# Editing a minibinder against a LytTR family DNA-binding domain

The target is a LytTR family transcriptional regulator DNA-binding domain-containing protein from Eubacteriales.

Target sequence: MVCKYIPVKTAKEIRRVYLDEILYIEKRRRQAILITESGKTVFYCNMDFLKQYVDERFLDCHRSYLFNMDKILRMADQTVYMEGGFRVFLGRECFRRGRKIFGEYIK

Starting binder sequence: QPSPAAEALQRLMRENPEARAAFERIRAGRNIRQAERRFYRDQREYYRRRRQQVRQQLGSGEQAKDLLEDLEDEEDSVEEYVERDYLQ

Predicted complex (target, then binder):
């Protein structure tokens, strides 16, 4: 079994961040923040870079987020509830699209 | 100290009297669905004009591209802030 990862390079380190460690990714302007249960990894990249390395488990319903659907506990009240106690509020239309995709994913 | 989304909302309301009026109706809790629709319409028009101004002043270069992305992110954050804090 091949473990997929995002190659992260910063001024301080070069390492692999495995997809199954990631709860969700927040994309802000020129930076990505990889949220894991063990902490955050911040590095410069664009969204095309992220989309090159993520796979179908990642929910793409909002300009600023990619959620690992294997780690979504539930979606309710415009909120994505993630493992580890994380929650992210989404605008109504983004939430509606995301909920539809997540519903298909867990069938 | 106000969040970036709160500051963006204040700027929107200062620069767009119709959006401010619609937002004040949301805060008052009267005709919320209608006020919400008007607010989103006016907010979209405000950000459309701001993006248009960026293109007119800066063309299509990398600086313009960055600012246009910032405006789209700001628009999204204002919508989410209003929905989370005033429409729930």

All structures and outcomes here are computed predictions rather than measurements, and real binding may differ.

## Around the target's arginines

Q: Evaluate Y40K against the starting design, our first template: better binder, worse binder, or equivalent?

A: A worse binder, by prediction. Tyr40, in the binder's helix 3, only grazes target Arg92, and with lysine there the model cannot place the binder reliably. Trading an aromatic ring for a positive charge beside an arginine probably introduces repulsion.

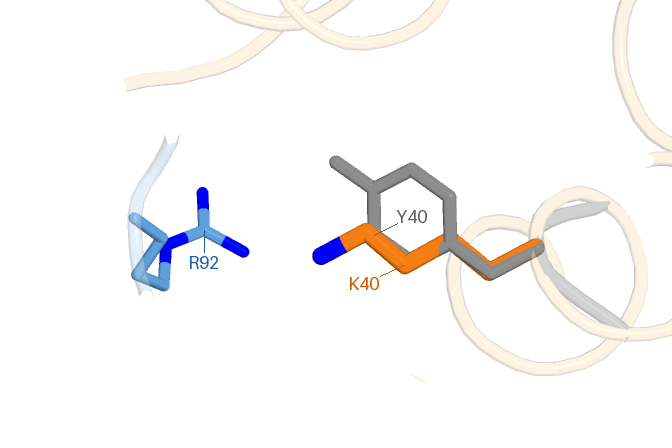
Y40K overlaid on the template's pose near target Arg92, with the old side chain in gray, the new one in orange and target residues in blue. In every panel, a dashed line is a polar contact in that particular model; a bond that most other predictions lack is treated as absent in the text.

Q: If we swap in D76E, does the binder hold onto the target any differently?

A: Yes, it is predicted to hold less well. Asp76, in the binder's helix 4, forms a salt bridge with target Arg63, while the mutant has no dependable binding position. Glutamate keeps the charge, so its extra methylene may carry the carboxylate beyond the best spot for pairing.

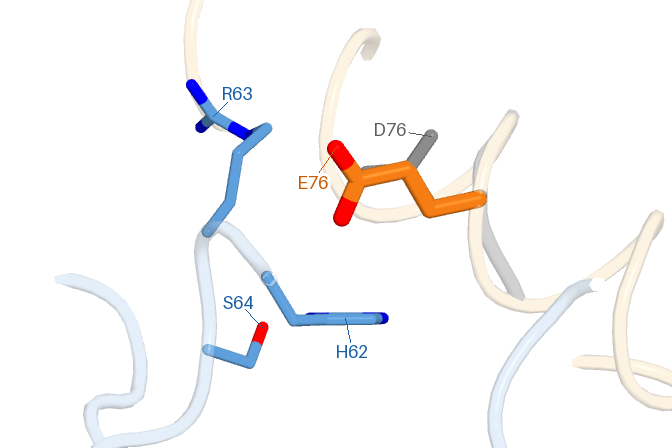
D76E overlaid on the template's pose, with target His62, Arg63 and Ser64.

Q: Consider E72P. Does it raise, lower, or preserve binding to the target?

A: It lowers predicted binding. Binder Glu72 lies against target Arg63 and pairs with its charge, but the mutant's placement is uncertain. Proline lacks the backbone hydrogen that a helix uses for hydrogen bonding, so it likely distorts helix 4, which supplies most of the binder's contacts.

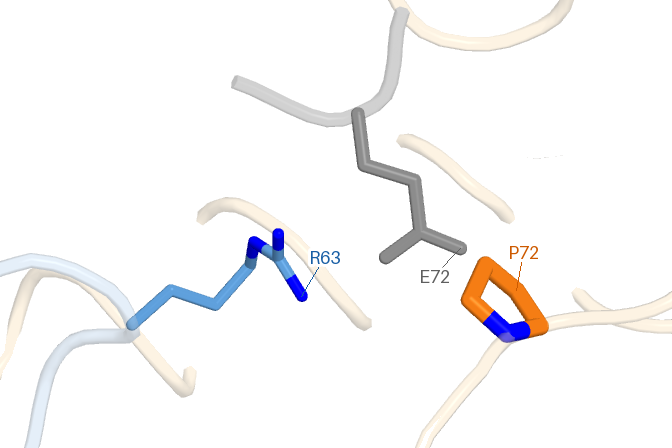
E72P overlaid on the template's pose, with target Arg63.

Q: Briefly: E80T and binding?

A: The edit is expected to impair it. Glu80, on binder helix 4, hydrogen bonds to target His62 and the backbone of Gly91, and rests against Phe89, Leu90 and Gly91. The mutant yields no trustworthy complex. Threonine is probably too short to reach these partners, and its branching suits a helix poorly.

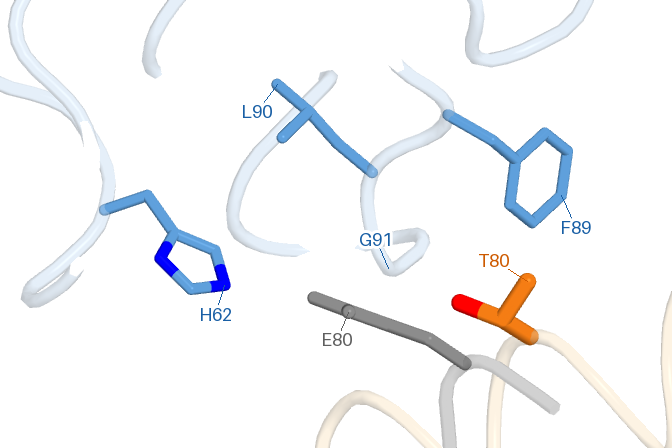
E80T with target His62, Phe89, Leu90 and Gly91.

Q: Evaluate D70Q: better binder, worse binder, or equivalent?

A: A worse binder in the model. Asp70, on binder helix 4, nestles against target Arg29 in a salt bridge. With glutamine, no clear docking emerges. A neutral amide can still hydrogen bond, which suggests that the negative charge matters beside this arginine-bearing loop.

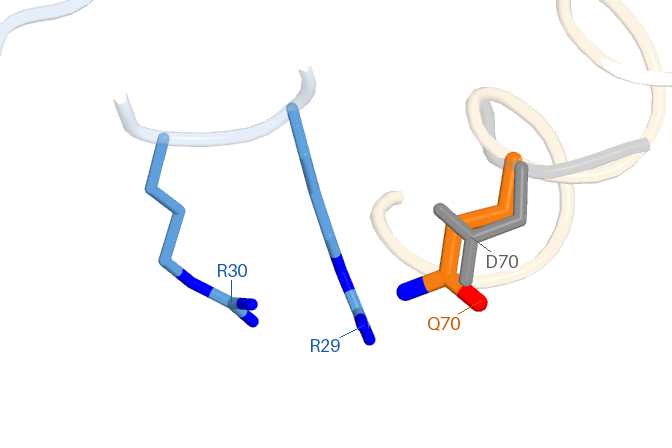
D70Q overlaid on the template's pose, with target Arg29 and Arg30.

Q: If we swap in E69R, does the binder hold on any differently?

A: Yes, its predicted hold weakens, and the starting design remains the template. Glu69, on binder helix 4, only brushes target Arg63, yet the mutant cannot be positioned with confidence. Reversing the charge near several target arginines plausibly causes repulsion even where direct contact is light.

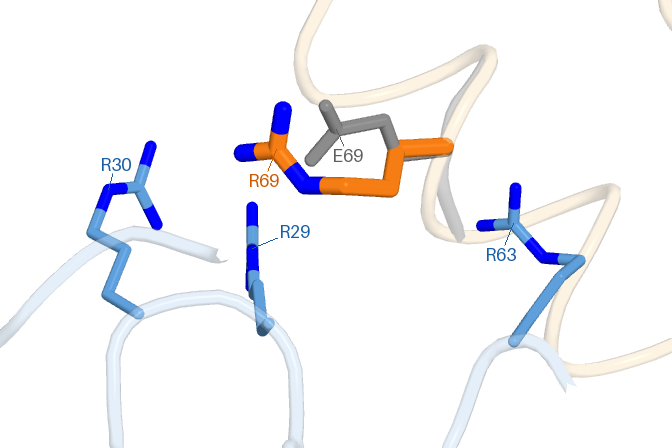
E69R overlaid on the template's pose, with target Arg29, Arg30 and Arg63.

## Along the binder's helix 4

Q: Consider L68V. Does it raise, lower, or preserve binding?

A: It raises predicted binding, and this mutant becomes the template. Neither leucine nor valine at binder position 68 keeps a consistent contact with the target, so the contacts do not explain the gain.

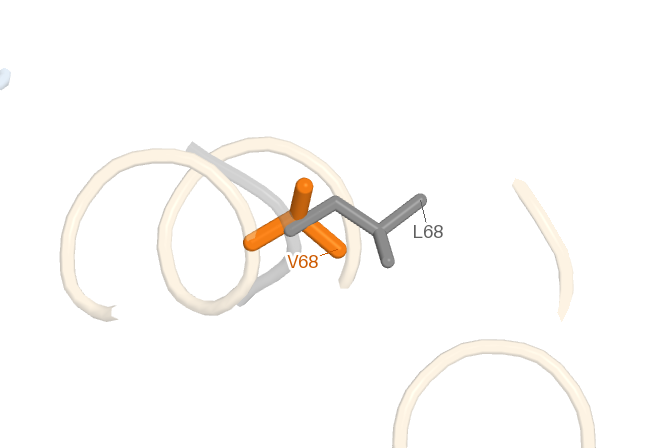
L68V, with no target residue near enough to be drawn.

Q: Briefly: E83N and binding?

A: It severely impairs predicted binding. Binder Glu83 hydrogen bonds to target Gln78 and the backbone of Arg92 while leaning on Phe89. The model finds no convincing arrangement for the mutant. Asparagine is shorter and uncharged, and probably cannot span these partners.

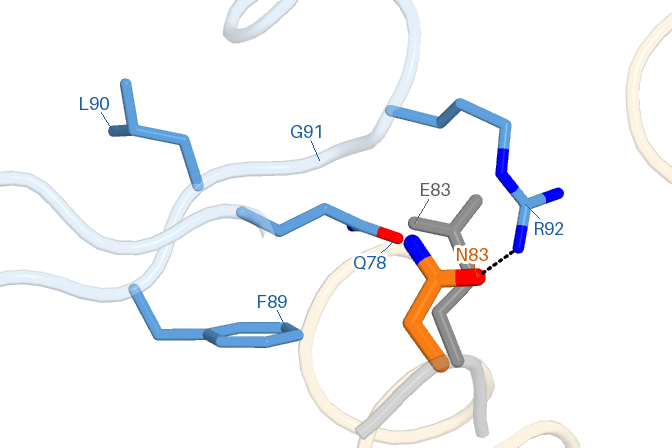
E83N with target Gln78, Phe89, Leu90, Gly91 and Arg92.

Q: Evaluate E80L: better binder, worse binder, or equivalent?

A: A far worse binder, the model predicts. In the template, binder Glu80 hydrogen bonds to target His62 and the Gly91 backbone and lies along Phe89 to Gly91. With leucine, the binding mode is unresolved. Its side chain offers packing surface but no hydrogen bonds, so nonpolar contact alone appears insufficient here.

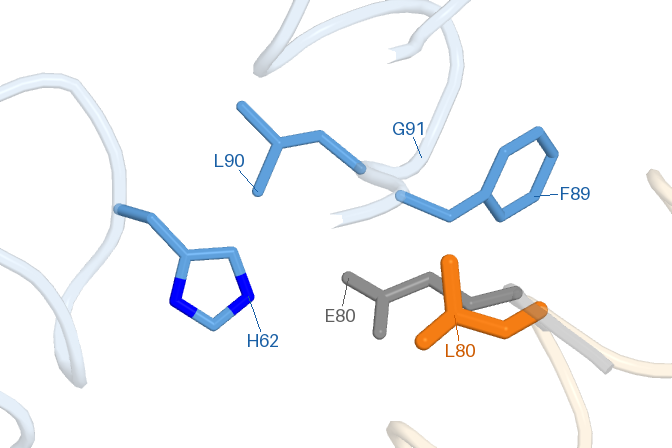
E80L with target His62, Phe89, Leu90 and Gly91.

Q: If we swap in E72L, does the binder hold onto the target any differently?

A: Yes, it is predicted to hold on better, and E72L joins L68V in the template. Binder Leu72 gives up glutamate's salt bridge to target Arg63 but still rests against that residue, while binder Glu69 gains a salt bridge to it. The work seems to be usefully divided: leucine, a good helix former, provides nonpolar contact, and nearby acids balance the arginine's charge.

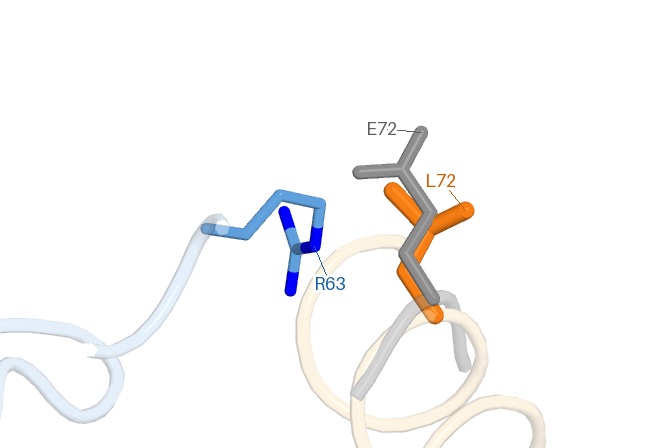
E72L with target Arg63.

Q: Consider E80D. Does it raise, lower, or preserve binding?

A: It sharply lowers computed binding. In this template, binder Glu80 hydrogen bonds to target His62 and touches Phe89 and Leu90, whereas the mutant has no reliable fit. Aspartate carries the same charge on a chain one carbon shorter, which points to reach as a requirement.

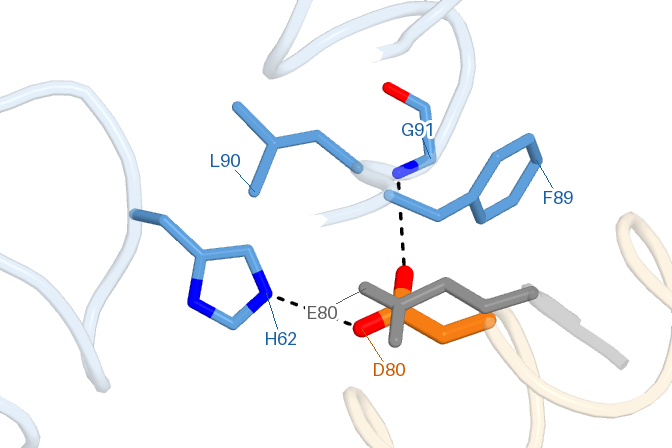
E80D with target His62, Phe89, Leu90 and Gly91.

Q: Briefly: E80T and binding, now that the template carries L68V and E72L?

A: It greatly impairs predicted binding. The template's Glu80 engages target His62, Phe89 and Leu90, and threonine again leaves the binder's position in doubt. The edits further up the helix apparently cannot make up for a short side chain here.

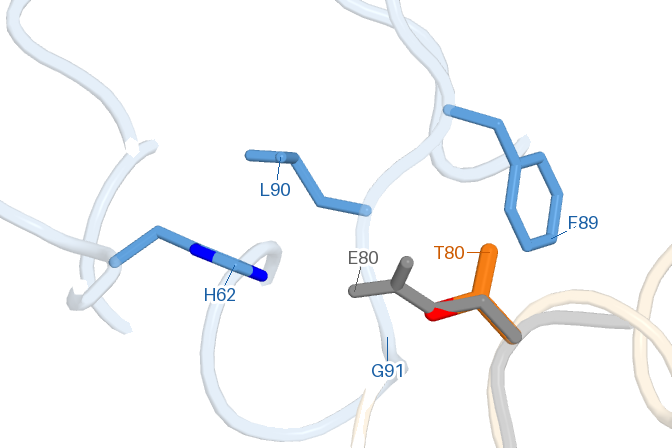
E80T overlaid on the template's pose, with target His62, Phe89, Leu90 and Gly91.

## Helix 3 and the target surface around Gln78, Phe89 and Arg92

Q: Evaluate D42A: better binder, worse binder, or equivalent?

A: A better binder by prediction, so D42A is carried forward. Position 42, in binder helix 3, has no lasting contact with the target before or after the edit. Alanine favors helices more than aspartate does and might steady the fold, but the contacts themselves offer no explanation.

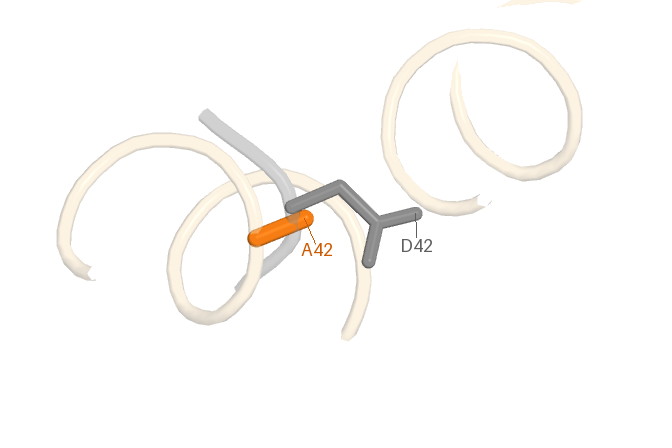
D42A, with no target residue near enough to be drawn.

Q: If we swap in E36D and Y40F together, does the binder hold on any differently?

A: Yes, its modelled hold improves, and both helix 3 edits enter the template. Binder Asp36 keeps the salt bridge that glutamate makes with target Arg92, and Phe40 settles against that arginine where tyrosine only skims it. Binder Glu83 also gains a salt bridge to Arg92. An aromatic ring flanked by acids is a plausible home for arginine's flat, charged tip, although this mutant alone cannot show which edit is responsible.

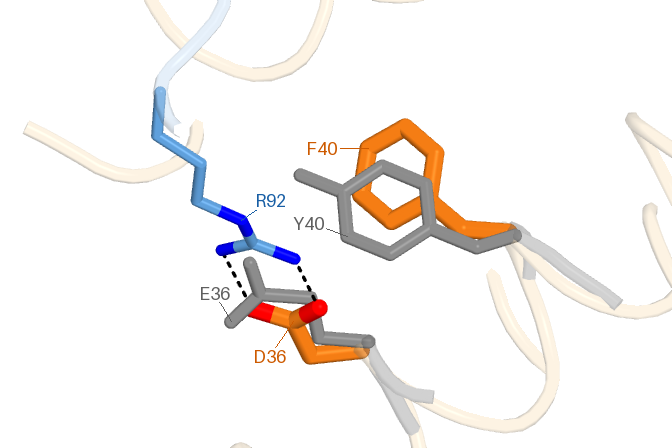
E36D and Y40F with target Arg92.

Q: Consider E80T together with E83W. Does the pair raise, lower, or preserve binding?

A: It lowers predicted binding by a wide margin. Binder Glu80 hydrogen bonds to target His62, Glu83 engages target Gln78 and both the backbone and charge of Arg92, and each touches Phe89. The mutant gives no credible complex. Neither a short threonine nor a bulky tryptophan seems likely to rebuild this polar network. Since E80T is unfavorable alone in earlier templates, the share due to E83W is unknown.

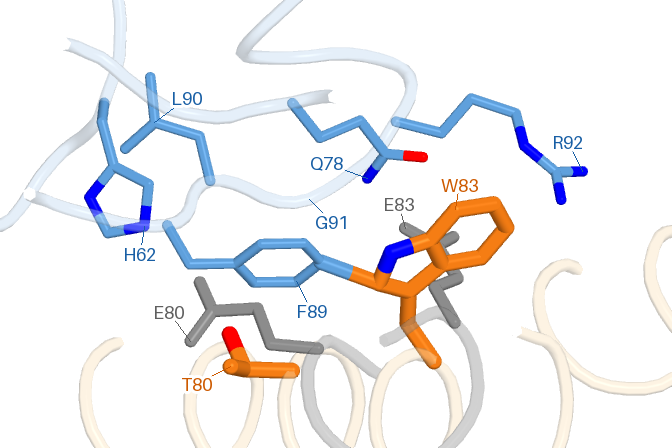
E80T and E83W with target His62, Gln78, Phe89, Leu90, Gly91 and Arg92.

Q: Briefly: Q88Y and binding?

A: The model expects the edit to impair it. Gln88, in the loop that ends the binder, hydrogen bonds to target Gln78, while tyrosine makes only glancing contact there. The rigid ring probably cannot position a hydrogen-bonding group as the flexible glutamine does.

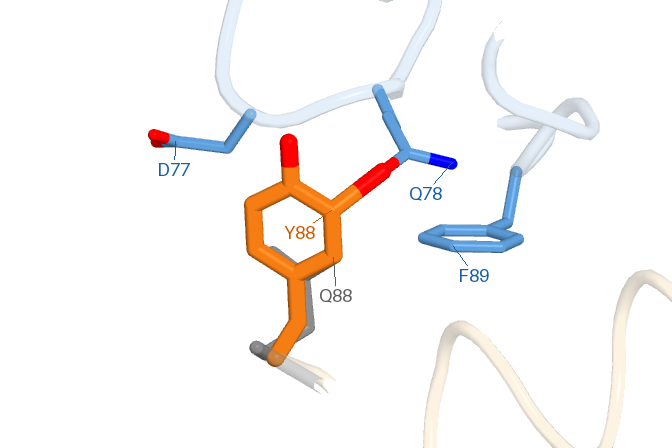
Q88Y with target Asp77, Gln78 and Phe89.

Q: Evaluate D36E, with Phe40 left in place: better binder, worse binder, or equivalent?

A: A worse binder in the prediction, so Asp36 stays. Either acid at binder position 36 pairs with target Arg92, but with glutamate, binder Glu83 loses its own salt bridge to that arginine. This reversal isolates a benefit of Asp36 when Phe40 is present. The shorter acid may hold Arg92 where Glu83 can also reach it.

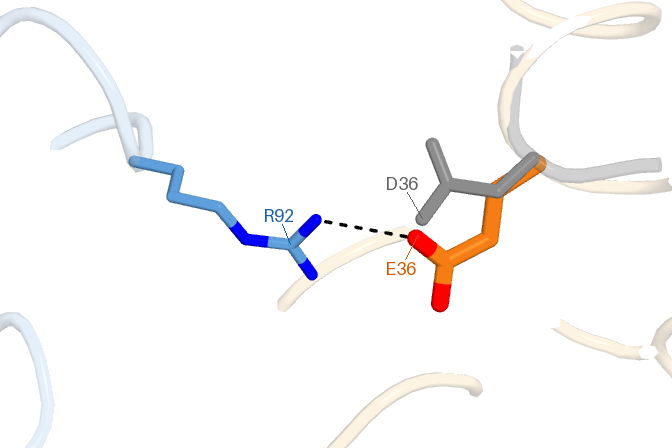
D36E with target Arg92.

Q: If we swap in E80Q, does the binder hold onto the target any differently?

A: Yes, it is expected to hold less well, and the template is unchanged. Binder Gln80 still rests on target Phe89 but lacks glutamate's hydrogen bond to His62. The two side chains are similar in length, so reach seems to preserve the packing while the carboxylate secures the histidine.

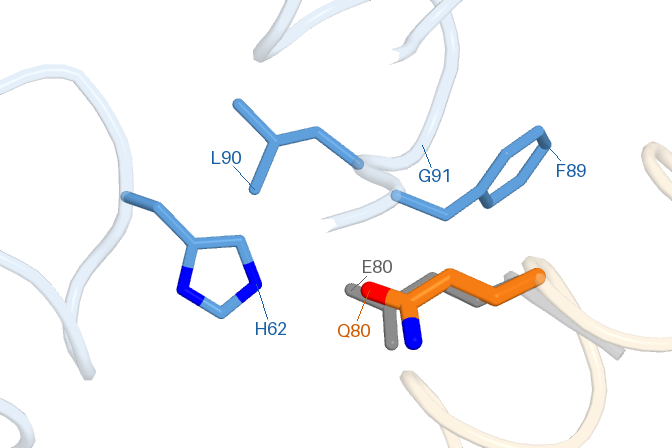
E80Q with target His62, Phe89, Leu90 and Gly91.

## The whole interface

The best design in the series carries E36D, Y40F, D42A, L68V and E72L. Its predicted binding is far better than that of the starting design, and its interface is modelled with confidence.

Final binder sequence: QPSPAAEALQRLMRENPEARAAFERIRAGRNIRQADRRFFRAQREYYRRRRQQVRQQLGSGEQAKDLVEDLLDEEDSVEEYVERDYLQ

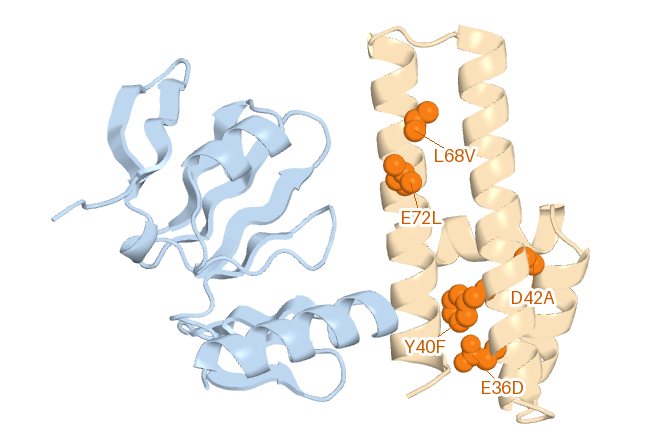
The final complex, with the target in pale blue, the binder in pale orange and the side chains that differ from the start as orange spheres.

## What this target wants from a binder

The predictions favor an acidic face on helix 4, matched to the target's arginines. Binder Glu62 and Asp66 pair with target Arg30, Asp70 with Arg29, and Asp73 with Arg28. Binder Glu69, Asp73 and Asp76 all pair with target Arg63, and with those acids present, a nonpolar leucine at binder position 72 is preferred to another glutamate.

Further along the helix, the model favors glutamate at binder positions 80 and 83, where edits bring the largest predicted losses. Glu80 appears to need both length and charge to meet target His62 and Phe89, and Glu83 links target Gln78, Phe89 and Arg92. Binder Arg84 also lies against Phe89, and Gln88 offers an amide to target Gln78. On helix 3, the preferred partners for target Arg92 are the short acid Asp36 and the aromatic Phe40, although Y40F is never tested alone. Binder Val68 and Ala42 are favored without any consistent target contact.

The predictions argue against positive charges at binder positions 40 and 69, proline at 72, a neutral amide at 70, longer acids at 36 and 76, tyrosine at 88, and shorter or uncharged side chains at 80 and 83.